The surface covered by this binder lies on a NUDIX hydrolase from Actinoplanes. It comprises an exposed strand edge, a neighbouring patch of aromatic and aliphatic side chains, and loops bearing several acidic residues.

Target sequence: MVSRRAGRVLLVDLAGRALLLHGGDPARPGMHWWFTPGGGLEAGESPTQAAARELFEETGLRVDPAELSASIRHEQAEFSYNGRAYVQTQDFFLFRVADWQVDTAGMDAEEQLTITEHRWWSAAEIEASDELIYPADLAALLRSQEP

The binder is an 85-residue minibinder that pairs its last strand with that edge and lays its sheet across the patch.

Starting sequence: DELIELLERILRVAKTPEHREVVREMIREARRARAEEVRPSKANPNRAVYRQESKDITLQAAIDKDGRGLVLISFGDRSILFQLE

In silico complex, binder last:
């Protein structure tokens, strides 16, 4: 069991849609899901620093950690990835953008292999989808952030 | 029905008492609500996709024809990803 911390970004455009990435666990080929940008803390990082760094690596969007919201969701996630079990304490931060064209050039080698696509999703699209979307209540979280 | 059968399979593989209690609560809610949504996957016709939502619990599961798959549960401030073999 690996215990770690992570930071994630609910990146929302002017239409109220969230940016999600599509990928999977290399230990379980064929099983994929959608998830928010983000990832584990590196040594010395705060959760907002990790969230901002991962956002840039995964989307090309550079945000000062101080511009991220207060945590809009704090959770403990339990999952398996690449043959290891994790208990991950993480925070989600809101950032609003007018338009952003995702640039995946900053993804690391593992991400380039495992993250296959990105898409902007409305809450209604999430609710209607037959795909796995993490967290399971993401549509409710997104609706709670409507102005 | 198919959702309750799935939840009972998840209960058998849940590794901790806490995970078992979450799944038992889902079973109780599914029996009360008569399972509000179960549908085949349009993206992969060989997988069944299940969704259940109650006040504090949301479940999504994608299960293939041989019974393998992933179950994603959000419960309060917890998220749990179960793997079915």
């Amino acid at each position: 069991m690996v215990s770690r911390r992570a930071g994630r970004v609910l990146l929302v455009d002017l239409a109220g849609r969230a940016l999600l990435l599509h990928g999977g666990d290399p230990a379980r080929p064929g099983m994929h899901w959608w998830f928010t940008p983000g990832g584990g803390l590196e040594a010395g990082e705060s959760p907002t620093q990790a969230a901002a760094r991962e956002l840039f690596e995964e989307t090309g969007l550079r945000v000062d950690p101080a511009e991220l919201s207060a945590s809009i969701r704090h959770e403990q996630a339990e999952f398996s990835y690449n043959g290891r079990a994790y208990v991950q304490t993480q925070d989600f931060f809101l950032f609003r953008v007018a338009d952003w064209q995702v640039d995946t050039a900053g993804m690391d080698a593992e991400e380039q292999l495992t993250i296959t696509e990105h898409r902007w999703w409305s809450a209604a699209e999430i609710e209607a989808s037959d795909e796995l979307i993490y967290p399971a209540d993401l549509a409710a979280l997104l609706r709670s952030q409507e102005p | 029905d198919e959702l309750i059968e799935l939840l009972e399979r998840i209960l058998r593989v849940a590794k901790t008492p806490e995970h078992r209690e979450v799944v038992r609560e889902m079973i109780r809610e599914a029996r009360r609500a008569r399972a509000e949504e179960v549908r085949p996957s349009k993206a992969n016709p060989n997988r069944a996709v299940y969704r259940q939502e109650s006040k504090d619990i949301t479940l999504q599961a994608a299960i293939d024809k041989d019974g393998r798959g992933l179950v994603l549960i959000s419960f309060g401030d917890r998220s749990i990803l179960f793997q079915l073999e």

Every structure and binding outcome described here comes from computational prediction, and none has been measured. Each variant is made from, and compared with, the parent sequence, meaning the best design so far.

What p.Arg39Tyr does, basically, is leave predicted binding as it was. Arg39, on the binder's first strand, only grazes target Ala128, Ser129 and Asp130. Tyrosine hydrogen-bonds to the Ser129 backbone and rests against Asp130, but these contacts bring no evident benefit, and arginine stays.

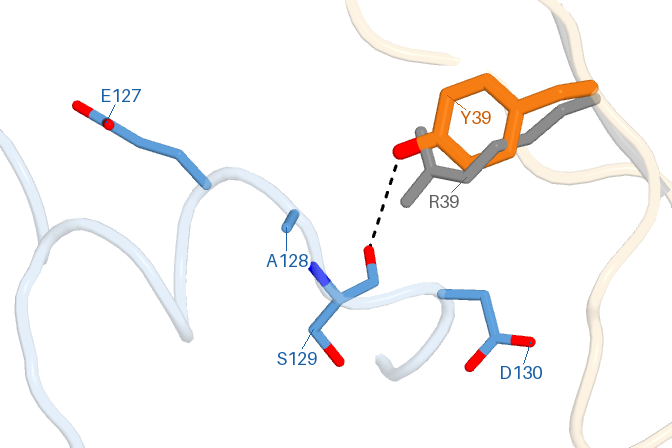
Binder p.Arg39Tyr beside target Glu127 to Asp130, with the old side chain gray, the new one orange and target residues blue. Each close-up shows one of several predicted models, with close polar atoms joined by dashes; the discussion ignores those that don't recur across predictions.

With p.Leu81Lys on the binder, predicted binding is far down against the parent sequence. Leu81, on the fifth strand, pairs its backbone with target Glu78 and presses its side chain against Phe79. The lysine variant cannot be placed reliably on the target, plausibly because a charge suits this hydrophobic contact poorly, and it is discarded.

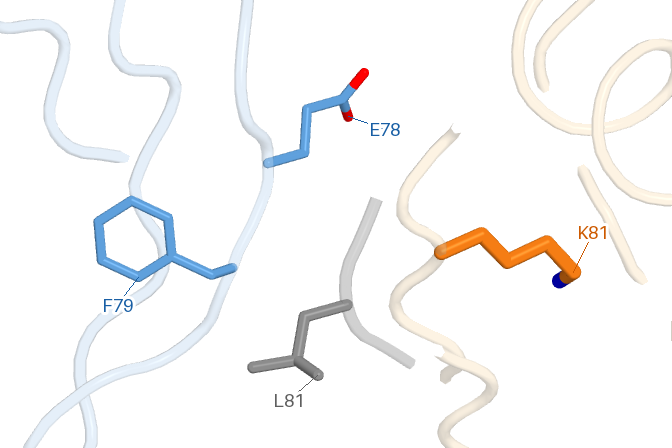
Binder p.Leu81Lys, laid onto the parent's pose, near target Glu78 and Phe79.

The binder bearing p.Arg39Gln is predicted to engage the target about as tightly as the parent sequence does. Glutamine gives up arginine's glancing contact, while binder Arg51 gains a hydrogen bond to the backbone of target Glu131. Position 39 seems to contribute little in this parent, which is retained.

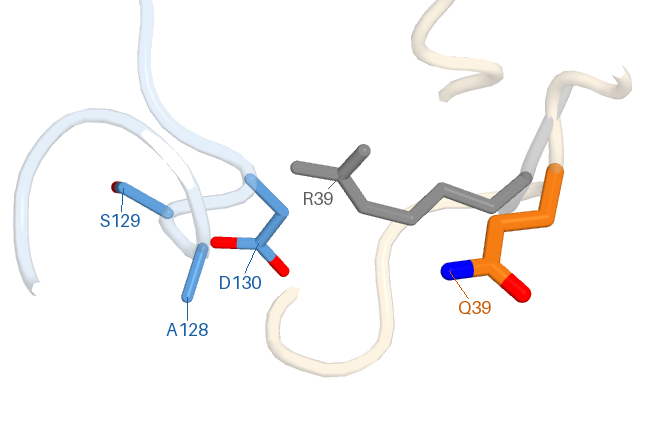
Binder p.Arg39Gln with target Ala128, Ser129 and Asp130.

What p.Leu72Glu does is reduce predicted binding. Leu72, on the fourth strand, sits against target Tyr134. Glutamate also reaches Pro135 and hydrogen-bonds to the Ala136 backbone, but binder Gln60 loses its own bond there, and binder Ser79 lets go of target Glu75 and Ala77. Stripping water from a carboxylate in this nonpolar setting probably costs more than the new contacts repay, so leucine stays.

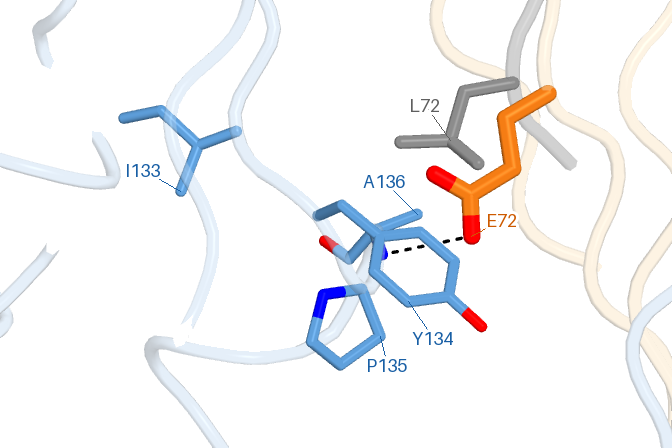
Binder p.Leu72Glu with target Ile133 to Ala136.

With p.Ser74Glu on the binder, modelled binding is flat against the parent sequence. Either residue at this fourth-strand position hydrogen-bonds to the backbone of target Ala136. Glutamate adds a salt bridge to target Arg73 but also approaches the acidic Glu75 and Asp137, while binder Gln60 and Ser79 lose hydrogen bonds. The gains and penalties may cancel, and serine is kept.

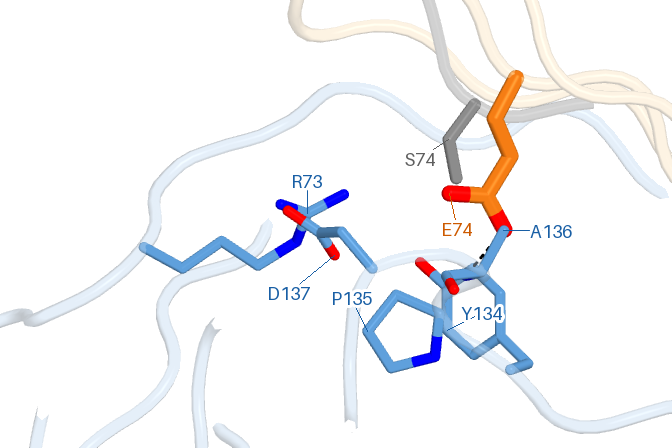
Binder p.Ser74Glu with target Arg73 and Tyr134 to Asp137.

The binder bearing p.His19Phe is predicted to engage the target more tightly than the parent sequence does. His19, on the second helix, touches and hydrogen-bonds to target Glu78, whereas phenylalanine makes no lasting target contact. The contacts do not explain the gain. This variant becomes the parent sequence.

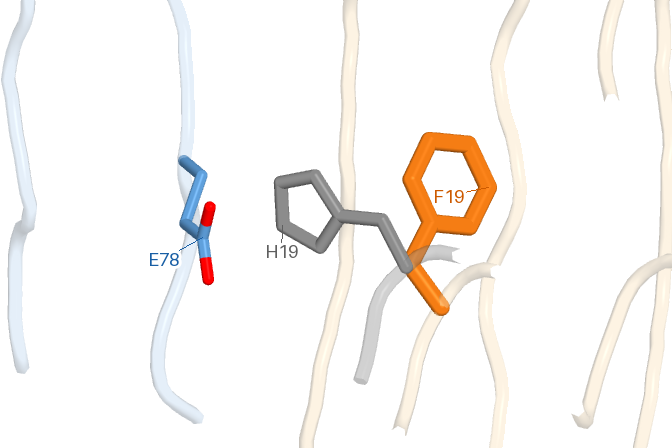
Binder p.His19Phe with target Glu78.

What p.Ser41Asn and p.Gln60Val do together is leave expected binding about where it was. In a binder loop, Asn41 keeps serine's contact with target Asp130 and adds a hydrogen bond to the Ala128 backbone. On the third strand, Val60 still touches target Ala136 but cannot make glutamine's hydrogen bonds to the Ile133 and Ala136 backbone. One change may offset the other, and neither is carried forward.

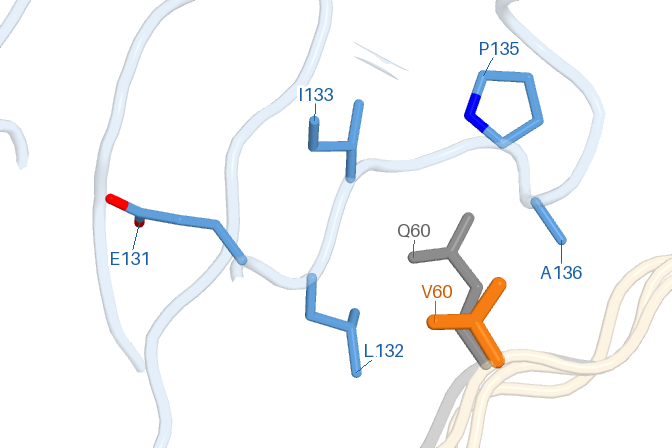
Binder p.Gln60Val with target Glu131, Leu132, Ile133, Pro135 and Ala136.

With p.Leu72Phe and p.Gln83Glu on the binder, predicted binding is level with the parent sequence. Leu72 touches target Tyr134 and Ala136, while the larger phenylalanine spreads over Trp33, Leu132, Ile133 and Tyr134. On the fifth strand, Glu83 replaces a hydrogen bond to target Arg28 with a salt bridge. Both look chemically compatible, but their separate effects are unknown, and the pair is set aside.

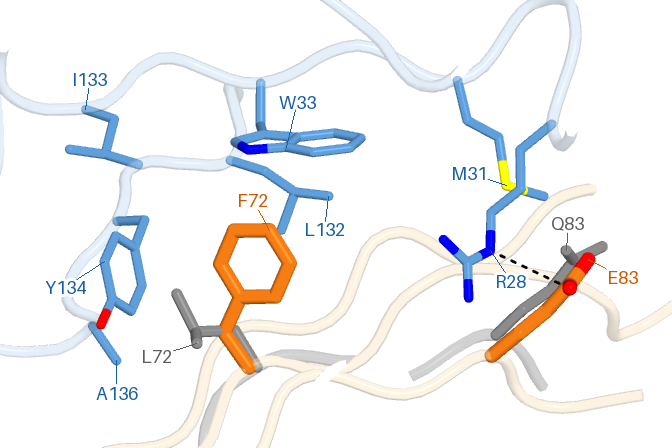
Binder p.Leu72Phe and p.Gln83Glu with target residues including Arg28, Trp33, Leu132 and Tyr134.

The binder bearing p.Asp77Gly is predicted to hold the target less tightly than the parent sequence does. Position 77, in the loop before the fifth strand, keeps its backbone pairing with target Gln76, and binder Arg39 and Arg51 even gain hydrogen bonds. The contacts do not account for the loss, though glycine's flexibility might. The parent is unchanged.

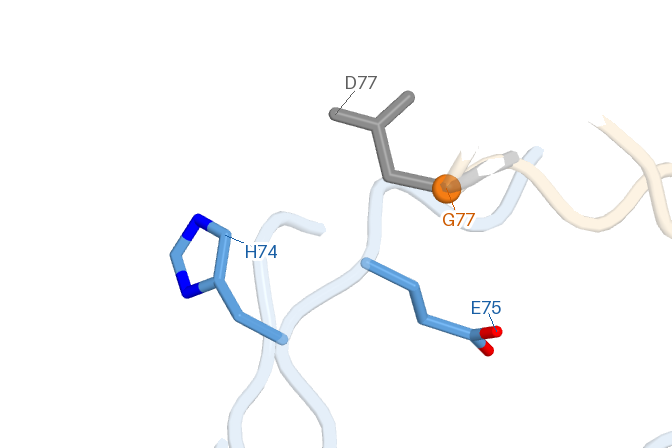
Binder p.Asp77Gly with target His74 and Glu75.

What p.Asp77Gly and p.Gln83Phe do together is boost predicted binding. Gly77 again pairs with target Gln76. Phe83 gives up glutamine's hydrogen bond to target Arg28 but lies against both Arg28 and Met31, and binder Arg47 gains a bond to the backbone of target Gly30. Since the glycine alone is unfavourable, phenylalanine is the likely source of the gain, perhaps because its ring suits arginine's flat face and methionine's nonpolar chain. Both substitutions are carried forward.

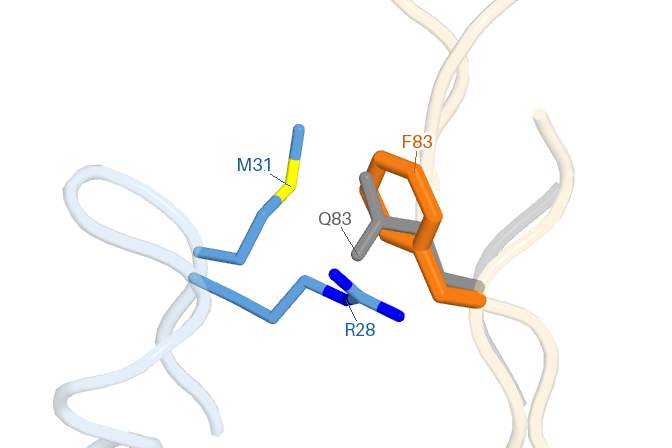
Binder p.Gln83Phe with target Arg28 and Met31.

With p.Arg39Asn on the binder, computed binding is down against the parent sequence. In this parent, Arg39 hydrogen-bonds to the backbone of target Glu127, Ala128 and Ser129, at the end of a helix, and the short asparagine keeps no hold there. The earlier replacements probably cost nothing because arginine was then scarcely engaged, so tolerance in one parent need not carry over to another. Arginine stays.

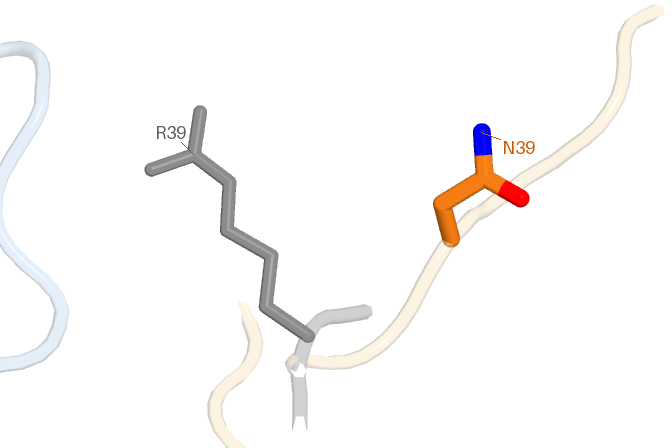
Binder p.Arg39Asn, with the old binder laid onto the new pose and no target residue close enough to draw.

The binder bearing p.Ala43Arg is predicted to grip the target more tightly than the parent sequence does. Ala43, in a binder loop, only brushes target Asp130. Arginine reaches His22 and forms salt bridges with Glu117 and Glu131, suggesting that a long, positive side chain exploits acidic groups beyond alanine's reach. It joins the parent sequence.

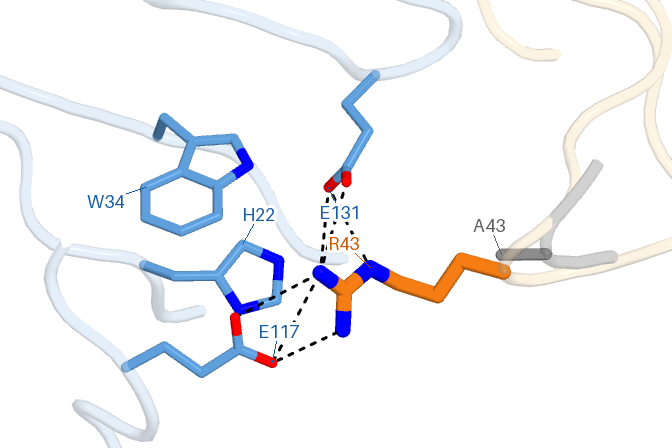
Binder p.Ala43Arg with target His22, Trp34, Glu117 and Glu131.

The joint effect of p.Pro40Ser and p.Arg78Trp is to reduce predicted binding. On the first strand, Ser40 loses proline's faint touch on target Asp130, and binder neighbours Arg39 and Lys42 lose hydrogen bonds to target Ala128 and Asp130, respectively. On the fifth strand, Trp78 rests on target Gln76 but forfeits the salt bridge to Glu78. Either a looser backbone or the missing charge could be responsible, and both substitutions are dropped.

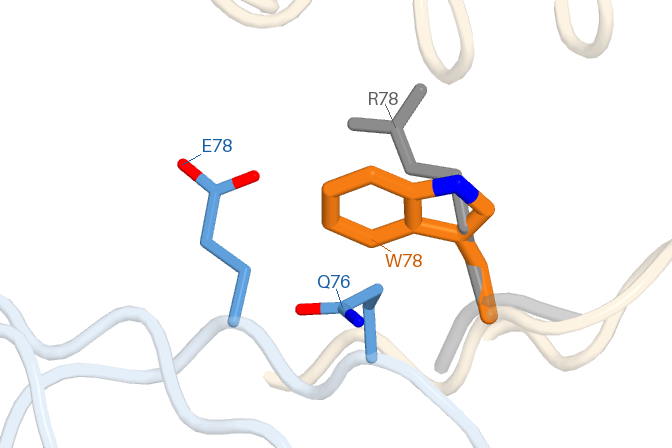
Binder p.Arg78Trp with target Gln76 and Glu78.

With p.Glu53Lys on the binder, predicted binding is up on the parent sequence. Neither residue at this second-strand position touches the target consistently, although binder Ser74 gains a hydrogen bond to target Asp137. Reversing the charge may improve longer-range attraction to an acidic surface, but no direct contact establishes this. Lysine is carried forward.

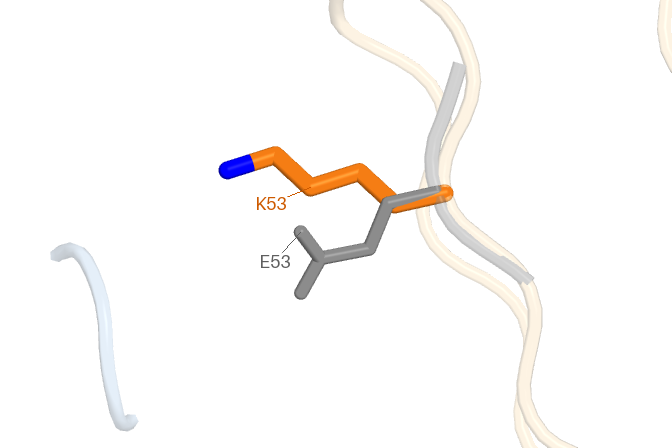
Binder p.Glu53Lys, with no target residue close enough to draw.

The binder bearing p.Phe82Tyr is expected to engage the target less tightly than the parent sequence does. Neither ring at this fifth-strand position makes a stable target contact. Next door, binder Leu81 loses its contact with target Phe79, while binder Phe83 gains one with target Trp33. The added hydroxyl may disturb how the strand sits within the binder, and phenylalanine is kept.

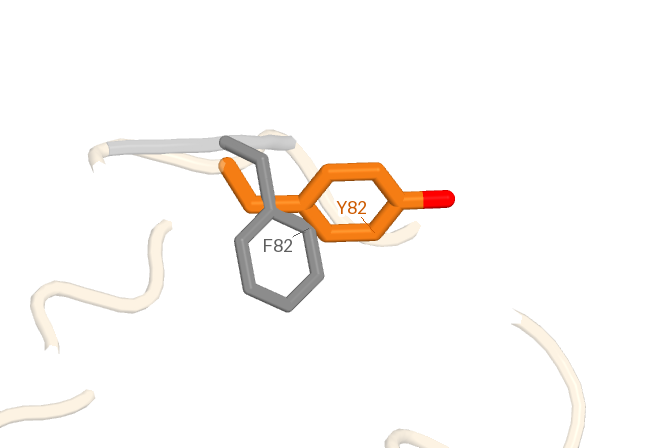
Binder p.Phe82Tyr, with no target residue near enough to show.

What p.Ile73Leu does, basically, is leave modelled binding unchanged. On the fourth strand, both isomers merely skim target Ala136, so the interface presumably sees little difference. Isoleucine stays.

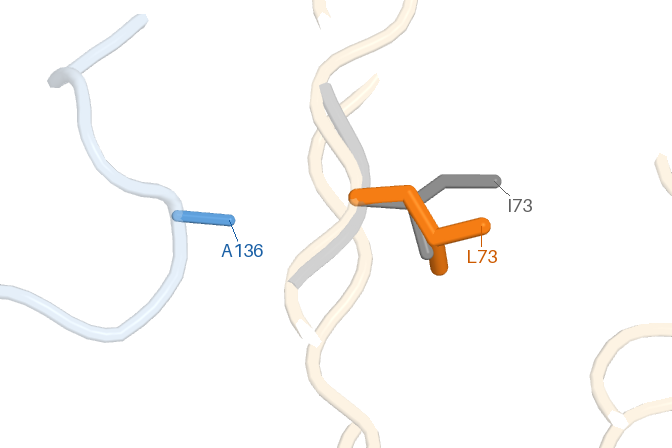
Binder p.Ile73Leu with target Ala136.

With p.Ala62Leu on the binder, predicted binding is flat against the parent sequence. Both side chains meet target Leu132 from the third strand. Nearby contacts shuffle: binder Leu70 gains target Met31, for instance, while binder Ser74 loses its bond to the backbone of target Ala136. The extra bulk appears tolerated without benefit, and alanine is retained.

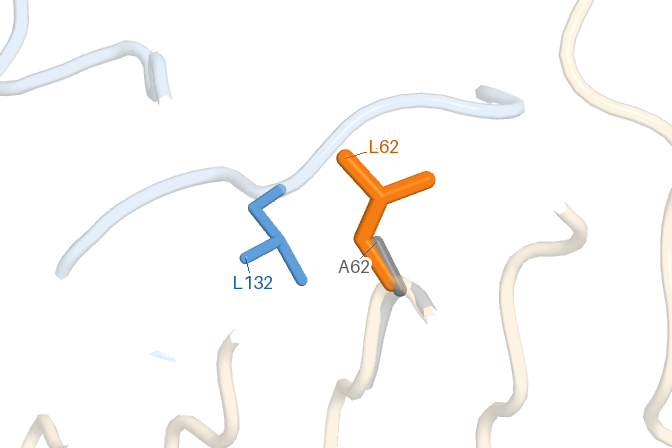
Binder p.Ala62Leu with target Leu132.

The best design overall carries p.His19Phe, p.Ala43Arg, p.Glu53Lys, p.Asp77Gly and p.Gln83Phe. Its predicted binding is far better than that of the starting design, and its interface is modelled with confidence.

Final sequence: DELIELLERILRVAKTPEFREVVREMIREARRARAEEVRPSKRNPNRAVYRQKSKDITLQAAIDKDGRGLVLISFGGRSILFFLE

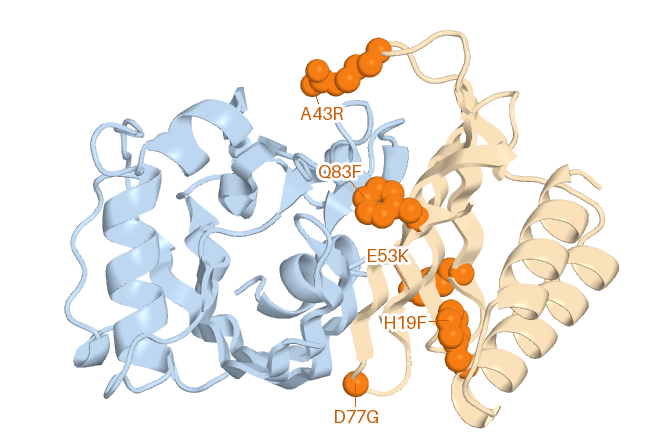
The final complex, with the target pale blue, the binder pale orange and the side chains that differ from the start as orange spheres.

Against this target, the predictions favour a binder whose residues 77, 79 and 81 pair backbone to backbone with target Gln76 and Glu78. Beside that pairing, they favour nonpolar side chains at binder positions 62, 70, 72 and 81, covering target Trp33, Phe79, Leu132 and Tyr134, and an aromatic ring at 83 against target Arg28 and Met31. Binder Gln60 and Ser74 supply hydrogen bonds around target Ala136, though neither appears indispensable.

Around the rim, the predictions favour positive charge on the binder: Arg43 for target Glu117 and Glu131, Arg39 and Arg51 for the target backbone around Ser129, possibly Arg78 for target Glu78, and Lys53 at a distance. They also prefer phenylalanine at binder positions 19 and 82, even without direct contact. They disfavour burying charge at 72 or 81, shortening an engaged Arg39, and introducing Gly77 on its own, and they show no consistent reward for simply adding bulk or contacts.